The target is single-stranded DNA-binding protein from Bacteroidota.

Target sequence: MSSNNRVELTGFLDQDAKIIEQEGKKFVALSIATTDSYKDDAGQWHEKETIWHNVLVFRPAAIQFAEKLKKGDKVELVGSLSYKPFKDEKGNTHNQAAIIAGFVQHQPKKSEEPNQEEINTALQK

Starting minibinder sequence: SEELFELVEEAFEALEFVVAGDEEIYELAQKVLNRIVKKGSLEAMERFQSFLASVALEIAKGTMTKEQAKEELKNFLEELLKELE

Folding the sequences together gives this model.
């Protein structure tokens, strides 16, 4: 894609996938939480604020994976950013962001990821 | 161009959800998409995709019905078509 509007996220569902279905058509809405961390000068790890992302899934193949996702599932997605301005009750303009995901995959939780020893063994084959 | 066609394809699934069961709006949407492609307006396509995403998000949140979304889409399409003339 020649567009620079490409997003890749890895995070956790903060609630079950929401399926919106009407007149034989459907899409899936996901809420994905991400929390970055950093290491300070003393070597201690700290977490930044958690950010919740609105994710929409329209492609049928991606829906098949996304509709099965549950709160706490770790996922990887690829999509694009979409913004729409809206006005609040005081007339202030805000931007509502959503990610249109063309690809969604369940990813094993961190405790299920191979450790460095397992990775090194696989690479030697 | 090829980039524009790819964006049209990605947005099409969202469009089908919103316009399902309404042939008039579907035909208007196709007319607008064809005009965007003929003009090669990436900006207009991005605006169209953003509109569809925002409407779908409001439906998912329960702050907009599908019937309200269809009306908003019709108004948006008519305005965008006028801008593309």
């Amino acid at each position: 894609m020649s567009s620079n509007n490409r997003v890749e996220l890895t995070g956790f569902l903060d609630q079950d996938a929401k399926i919106i279905e009407q007149e034989g058509k459907k899409f899936v809405a996901l809420s994905i939480a991400t929390t970055d961390s950093y290491k300070d000068d003393a070597g201690q790890w700290h977490e930044k604020e958690t950010i919740w992302h609105n994710v929409l899934v329209f492609r049928p193949a991606a829906i098949q994976f996304a509709e099965k996702l549950k709160k706490g599932d770790k996922v990887e997605l690829v999509g694009s950013l979409s913004y729409k301005p809206f006005k609040d009750e005081k007339g202030n303009t805000h931007n509502q962001a959503a990610i249109i995901a063309g690809f969604v995959q369940h990813q094993p939780k961190k405790s299920e990821e191979p450790n460095q020893e397992e990775i090194n063994t696989a690479l030697q084959k | 161009s090829e980039e524009l066609f790819e964006l049209v394809e990605e947005a099409f699934e969202a469009l089908e959800f919103v316009v399902a069961g309404d042939e008039e709006i579907y035909e208007l949407a196709q007319k607008v998409l064809n005009r965007i492609v003929k003009k090669g307006s990436l900006e207009a396509m991005e605006r169209f995709q953003s509109f569809l995403a925002s409407v779908a998000l409001e439906i998912a949140k329960g702050t907009m019905t599908k019937e309200q979304a269809k009306e908003e889409l019709k108004n948006f399409l008519e305005e965008l078509l006028k801008e593309l003339e």

All structures and binding effects described here are computed, not measured.

Is the binder's Ala56Leu variant predicted to improve on the starting design?

Prediction: No, the two are roughly equal. Alanine at this helix 3 position rests against the target's Phe27 and Phe58, and leucine reaches the same rings, while binder Glu13 loses touch with Phe58. The extra bulk finds no new partner, and the starting design remains the running best.

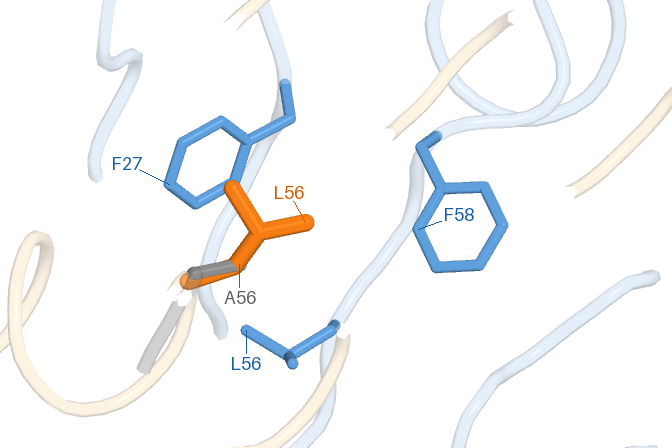
Ala56Leu, with the old side chain in gray, the new one in orange, and target Phe27, Leu56 and Phe58 in blue. In every panel, a dashed line is a polar contact in that particular model; the text goes by what most predictions agree on, which may be fewer bonds.

What is your verdict on Glu10Met with Phe17Leu: a help, a hindrance, or neither for predicted binding?

Prediction: A large hindrance. In helix 1, Glu10 only grazes target Met1, but Phe17 nestles among target Ile20, Lys25, Lys26 and Phe27. The variant cannot be placed reliably on the target. Losing the broad aromatic ring is the likelier cause, though the mutations are not tested separately.

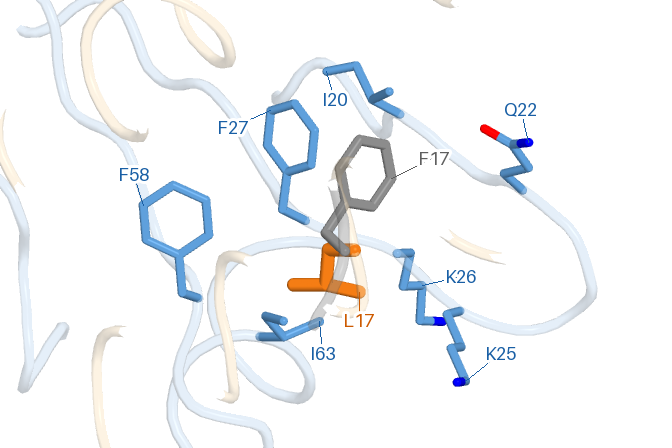
Phe17Leu beside target Ile20, Lys25, Lys26 and Phe27.

Does Ser50Val weaken or strengthen the modelled association with the target?

Prediction: It weakens it. Ser50, in helix 3, hydrogen-bonds to target Ser82, whereas valine yields no dependable bound structure. A nonpolar, beta-branched side chain may be a poor fit in a helix facing a polar neighbour.

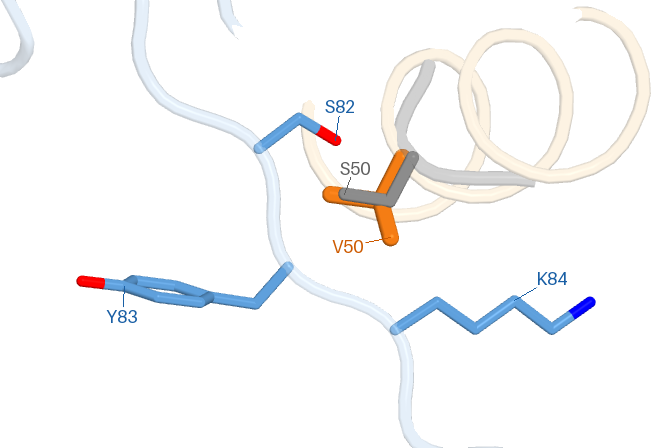
Ser50Val near target Ser82, Tyr83 and Lys84.

A quick check on Phe51Tyr with Lys66Tyr: expected gain, loss, or wash?

Prediction: A wash. Either ring at position 51 in helix 3 merely brushes target Lys84. In helix 4, Tyr66 keeps lysine's contact with target Gln22 but lacks the charge for its salt bridge to target Glu23. Binder Glu10 settles against target Met1, and binder Glu3 loses its hydrogen bond to target Ser2. Neither mutation is kept.

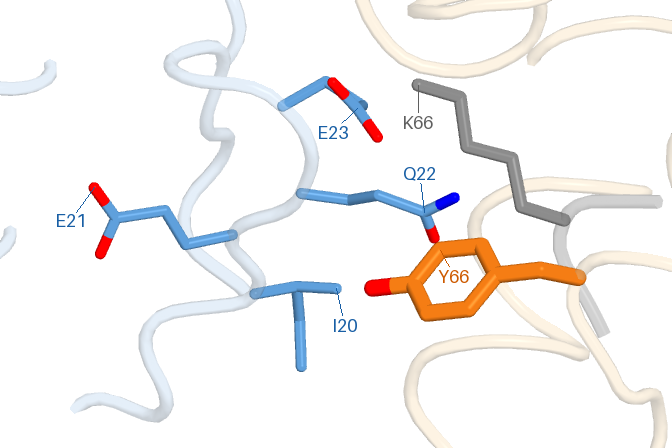
Lys66Tyr alongside target Gln22 and Glu23.

Would Ala20Ser be a gain or a loss for computed binding?

Prediction: Neither one. This loop alanine sits at the fringe of target Glu23 and Lys25, and serine adds a hydrogen bond to Glu23. That bond may do little more than replace one with water. Alanine stays.

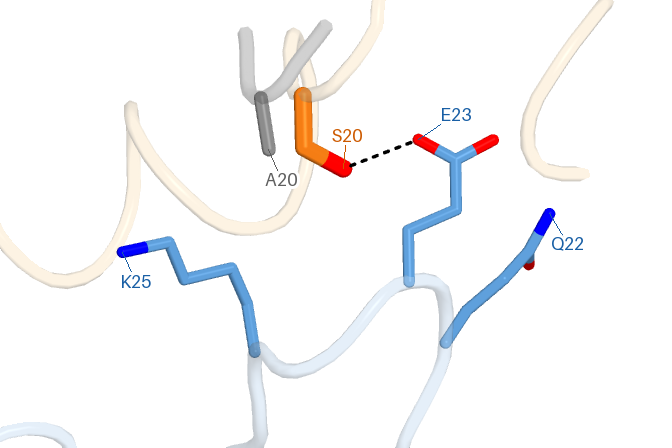
Ala20Ser with target Gln22, Glu23 and Lys25.

Is Gln49Arg predicted to improve on the running best?

Prediction: Yes, an improvement. Gln49, in helix 3, lies against target Ile100, while arginine hydrogen-bonds to target Ser80. Its longer reach and donor-rich tip probably suit that strand's hydroxyl group. Arg49 is carried forward.

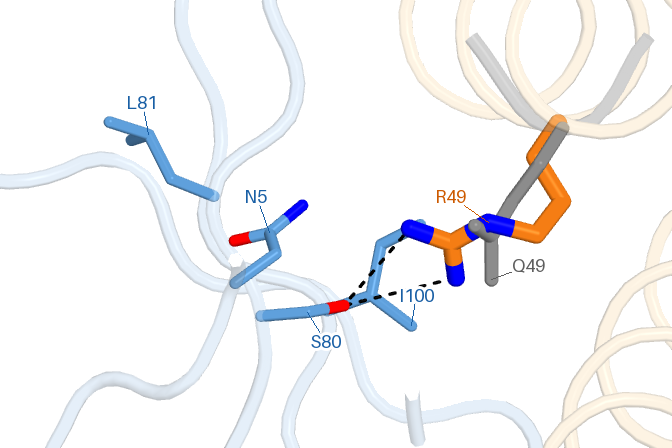
Gln49Arg facing target Ser80, Leu81 and Ile100.

Would you expect Glu3Arg to help binding, hinder it, or do neither?

Prediction: Neither, really. In the running best, Glu3 at the start of helix 1 only skims target Ser2 and Ser3, and arginine skims Ser3 alone. Charge seems to matter little in so loose a contact. Although binder Arg49 gains a hydrogen bond to the backbone of target Leu81, the mutation is set aside.

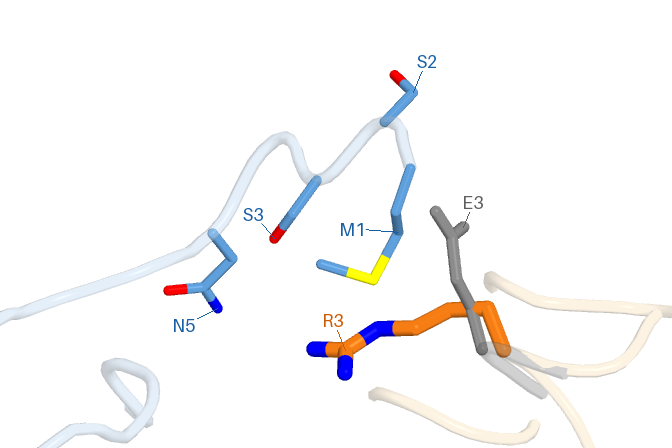
Glu3Arg near target Met1, Ser2, Ser3 and Asn5.

Do Glu3Tyr and Ala14Met together weaken or strengthen the modelled association?

Prediction: They strengthen it. Tyr3 lies against target Ser2 and Asn4, where glutamate hardly engages. Further along helix 1, Met14 keeps alanine's contact with target Phe58 and extends to target Ile100. Binder Phe17 and Arg49 gain backbone-mediated hydrogen bonds with target Gln22 and Leu81 respectively, while binder Glu13 leaves Phe58. Fuller packing at either mutated site could be responsible, and both mutations join the running best.

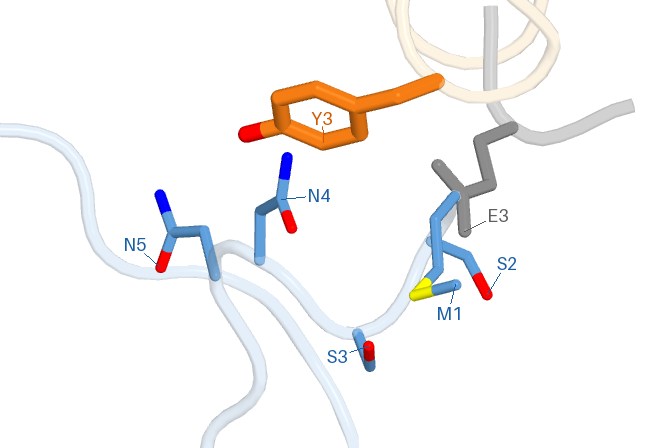
Glu3Tyr beside target Ser2, Asn4 and Asn5.

Now Met14Ile: predicted gain, loss, or wash?

Prediction: A loss. Isoleucine still meets target Phe58 but falls short of target Ile100, and binder Phe17 loses its backbone hydrogen bond to target Gln22. Spanning both hydrophobic residues appears to take methionine's long, flexible chain, so Met14 stays.

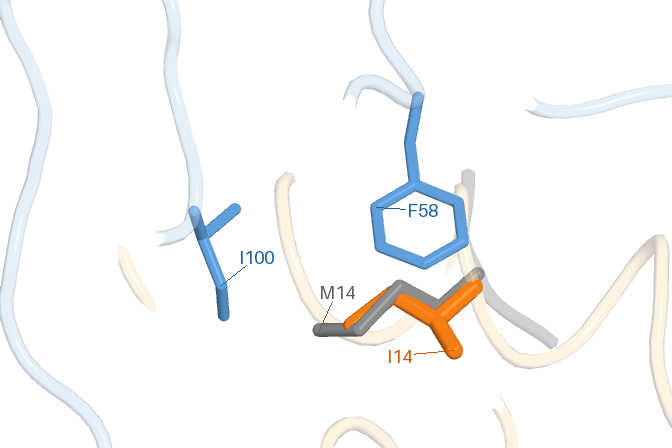
Met14Ile with target Phe58 and Ile100.

Would Glu10Gln with Ser50Tyr be a gain or a loss for computed binding?

Prediction: A loss. Binder position 10 trades packing against target Ile100 for glancing contact with target Met1 and Ser80. Binder Ser50, now hydrogen-bonded to the backbone of target Tyr83, gives way to a ring leaning on target Ser82. Binder Met14 and Arg49 also come off Ile100. Uncovering that hydrophobic residue may be the cost, but either mutation could cause it.

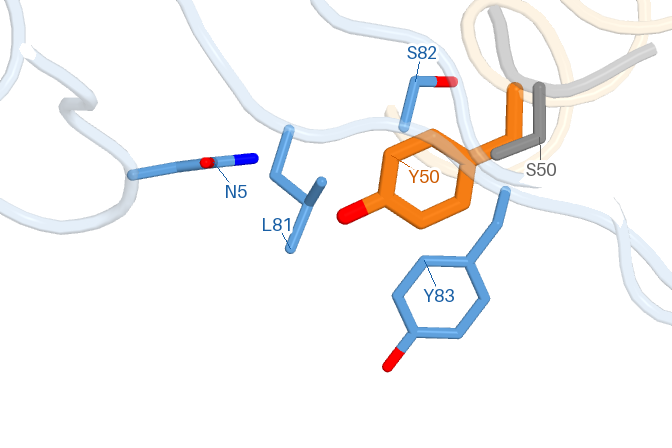
Ser50Tyr near target Leu81, Ser82 and Tyr83.

Is Arg49Glu expected to be an improvement on the running best?

Prediction: No, a step backward. Arginine hydrogen-bonds to the target's Ser80 and Leu81 backbone and covers its Ile100, whereas glutamate bonds to its Ser82 instead. Binder Glu10 and Met14 also lose Ile100, and binder Phe17 loses its bond to target Gln22. Like the original glutamine, glutamate is probably too short, and it cannot donate hydrogen bonds as arginine does.

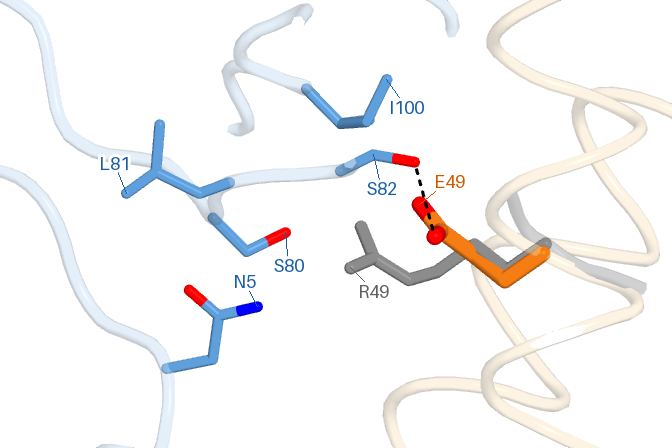
Arg49Glu facing target Ser80, Leu81, Ser82 and Ile100.

How would you judge Glu13Gln with Ser50Arg: a help, a hindrance, or neither for predicted binding?

Prediction: Neither. In helix 1, Gln13 keeps glutamate's contact with target Arg59 and adds target Phe58 and Pro60. Binder Arg50 gives up serine's hydrogen bond to the target's Tyr83 backbone and scarcely engages. Elsewhere, binder Ile59 gains target Phe27, while binder Glu10 and Phe17 shed contacts. Gains and losses may cancel, and the running best is unchanged.

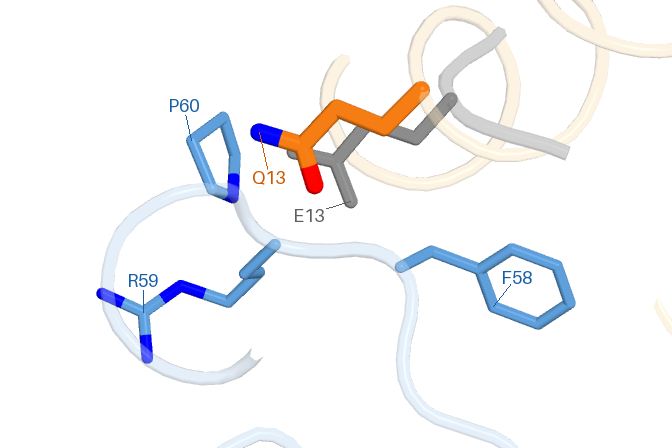
Glu13Gln beside target Phe58, Arg59 and Pro60.

Does Glu6Gln weaken or strengthen the computed association?

Prediction: It strengthens it. Glu6, in helix 1, rests on target Ser2. Glutamine hydrogen-bonds to that residue's backbone and lies against target Met1, while binder Tyr3 gains packing and a hydrogen bond with target Asn5. A neutral amide, able to donate as well as accept, plausibly suits the target's N-terminal loop better. Gln6 is kept.

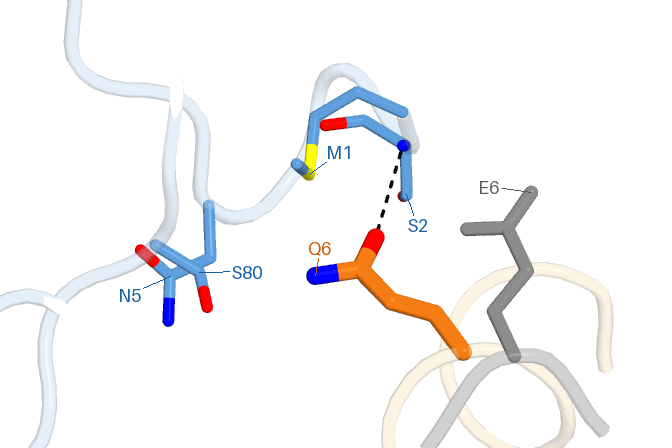
Glu6Gln with target Met1, Ser2 and Asn5.

A quick call on Tyr3Glu with Glu13Asp: expected gain, loss, or wash?

Prediction: A large loss. Binder Tyr3 fits along target Ser2, Asn4 and Asn5, hydrogen-bonding to the last, but glutamate only grazes that loop. The shorter Asp13 touches target Phe58 and Arg59 without the salt bridge that Glu13 now makes to Arg59. Binder Glu10 and Ser50 lose hydrogen bonds too. Both mutations may contribute, and neither is kept.

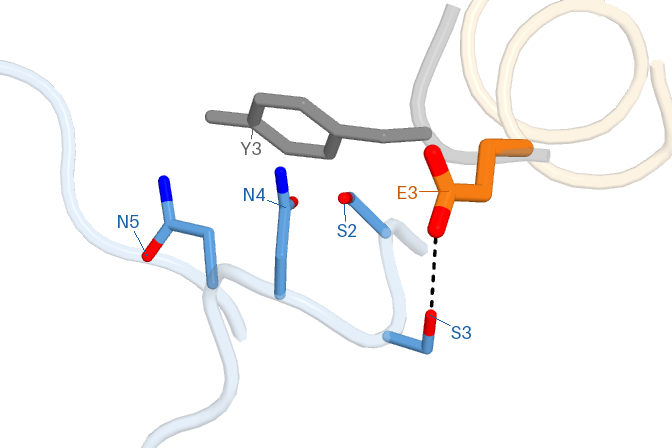
Tyr3Glu along target Ser2, Ser3, Asn4 and Asn5.

Would Lys66Leu be a gain or a loss for modelled binding?

Prediction: A loss, and a large one. Both side chains lie against target Gln22, so the local contacts do not explain it. Farther away, binder Tyr3 lets go of target Asn5, and binder Glu10 loses its hydrogen bond to target Ser80. Lost charge alone is a doubtful explanation, since tyrosine is tolerated here in an earlier paired trial. Lys66 stays.

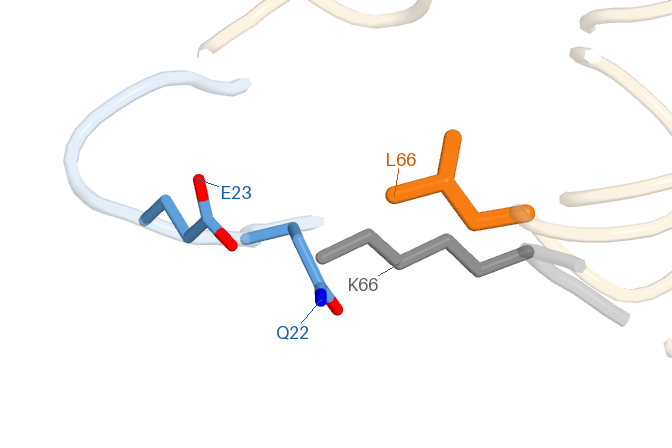
Lys66Leu near target Gln22 and Glu23.

Is Ile25Leu with Phe51Glu predicted to improve on the running best?

Prediction: Yes, it is. Binder Glu51 forms a salt bridge with target Lys84, which phenylalanine only brushes. Position 25, in helix 2, has no lasting target contact before or after. Binder Phe17 gains target Phe58, binder Lys70 hydrogen-bonds to target Gln22, and binder Ala20 leaves target Lys25. The charge pairing is a plausible cause, but Leu25 could also act from within the binder. Both are kept.

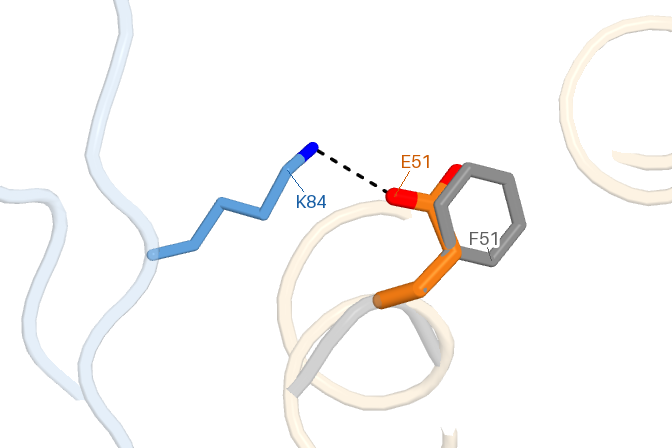
Phe51Glu beside target Lys84.

The overall best design carries Glu3Tyr, Glu6Gln, Ala14Met, Ile25Leu, Gln49Arg and Phe51Glu. It is predicted to bind far better than the starting design, with a confidently modelled interface.

Final sequence: SEYLFQLVEEAFEMLEFVVAGDEELYELAQKVLNRIVKKGSLEAMERFRSELASVALEIAKGTMTKEQAKEELKNFLEELLKELE

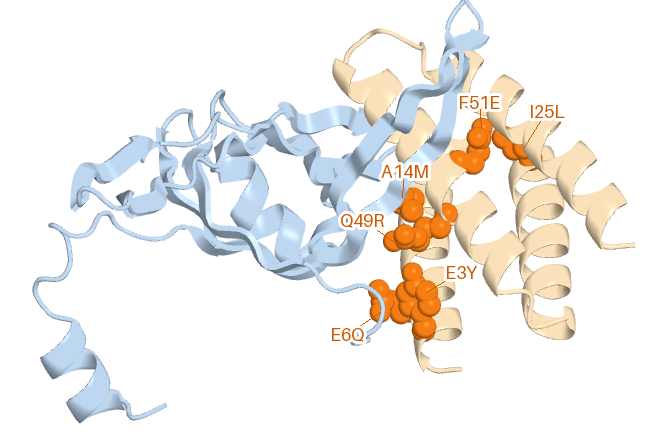
The final complex, with the target in pale blue, the binder in pale orange, and side chains that differ from the start as orange spheres.

The predictions favor a hydrophobic centre on the binder. An aromatic Phe17 covers the target's Ile20, Phe27 and their neighbours, and a long, flexible Met14 spans its Phe58 and Ile100. Binder Ala56, Leu57 and Ala60 complete the patch, with no benefit from leucine at 56.

Around that centre, they favor well-matched polar groups. Binder Tyr3 and Gln6 engage the target's N-terminal loop, and binder Arg49 reaches the target's Ser80 and Leu81 backbone. Glutamates at binder positions 13 and 51 pair with target Arg59 and Lys84 respectively, while binder Lys66 meets target Glu21 and Gln22.

On the binder, the predictions argue against isoleucine at 14, glutamate at 49, valine at 50 and leucine at 66. They also disfavor Glu10Met with Phe17Leu, Glu10Gln with Ser50Tyr, and Tyr3Glu with Glu13Asp, although the blame within each pair remains unresolved.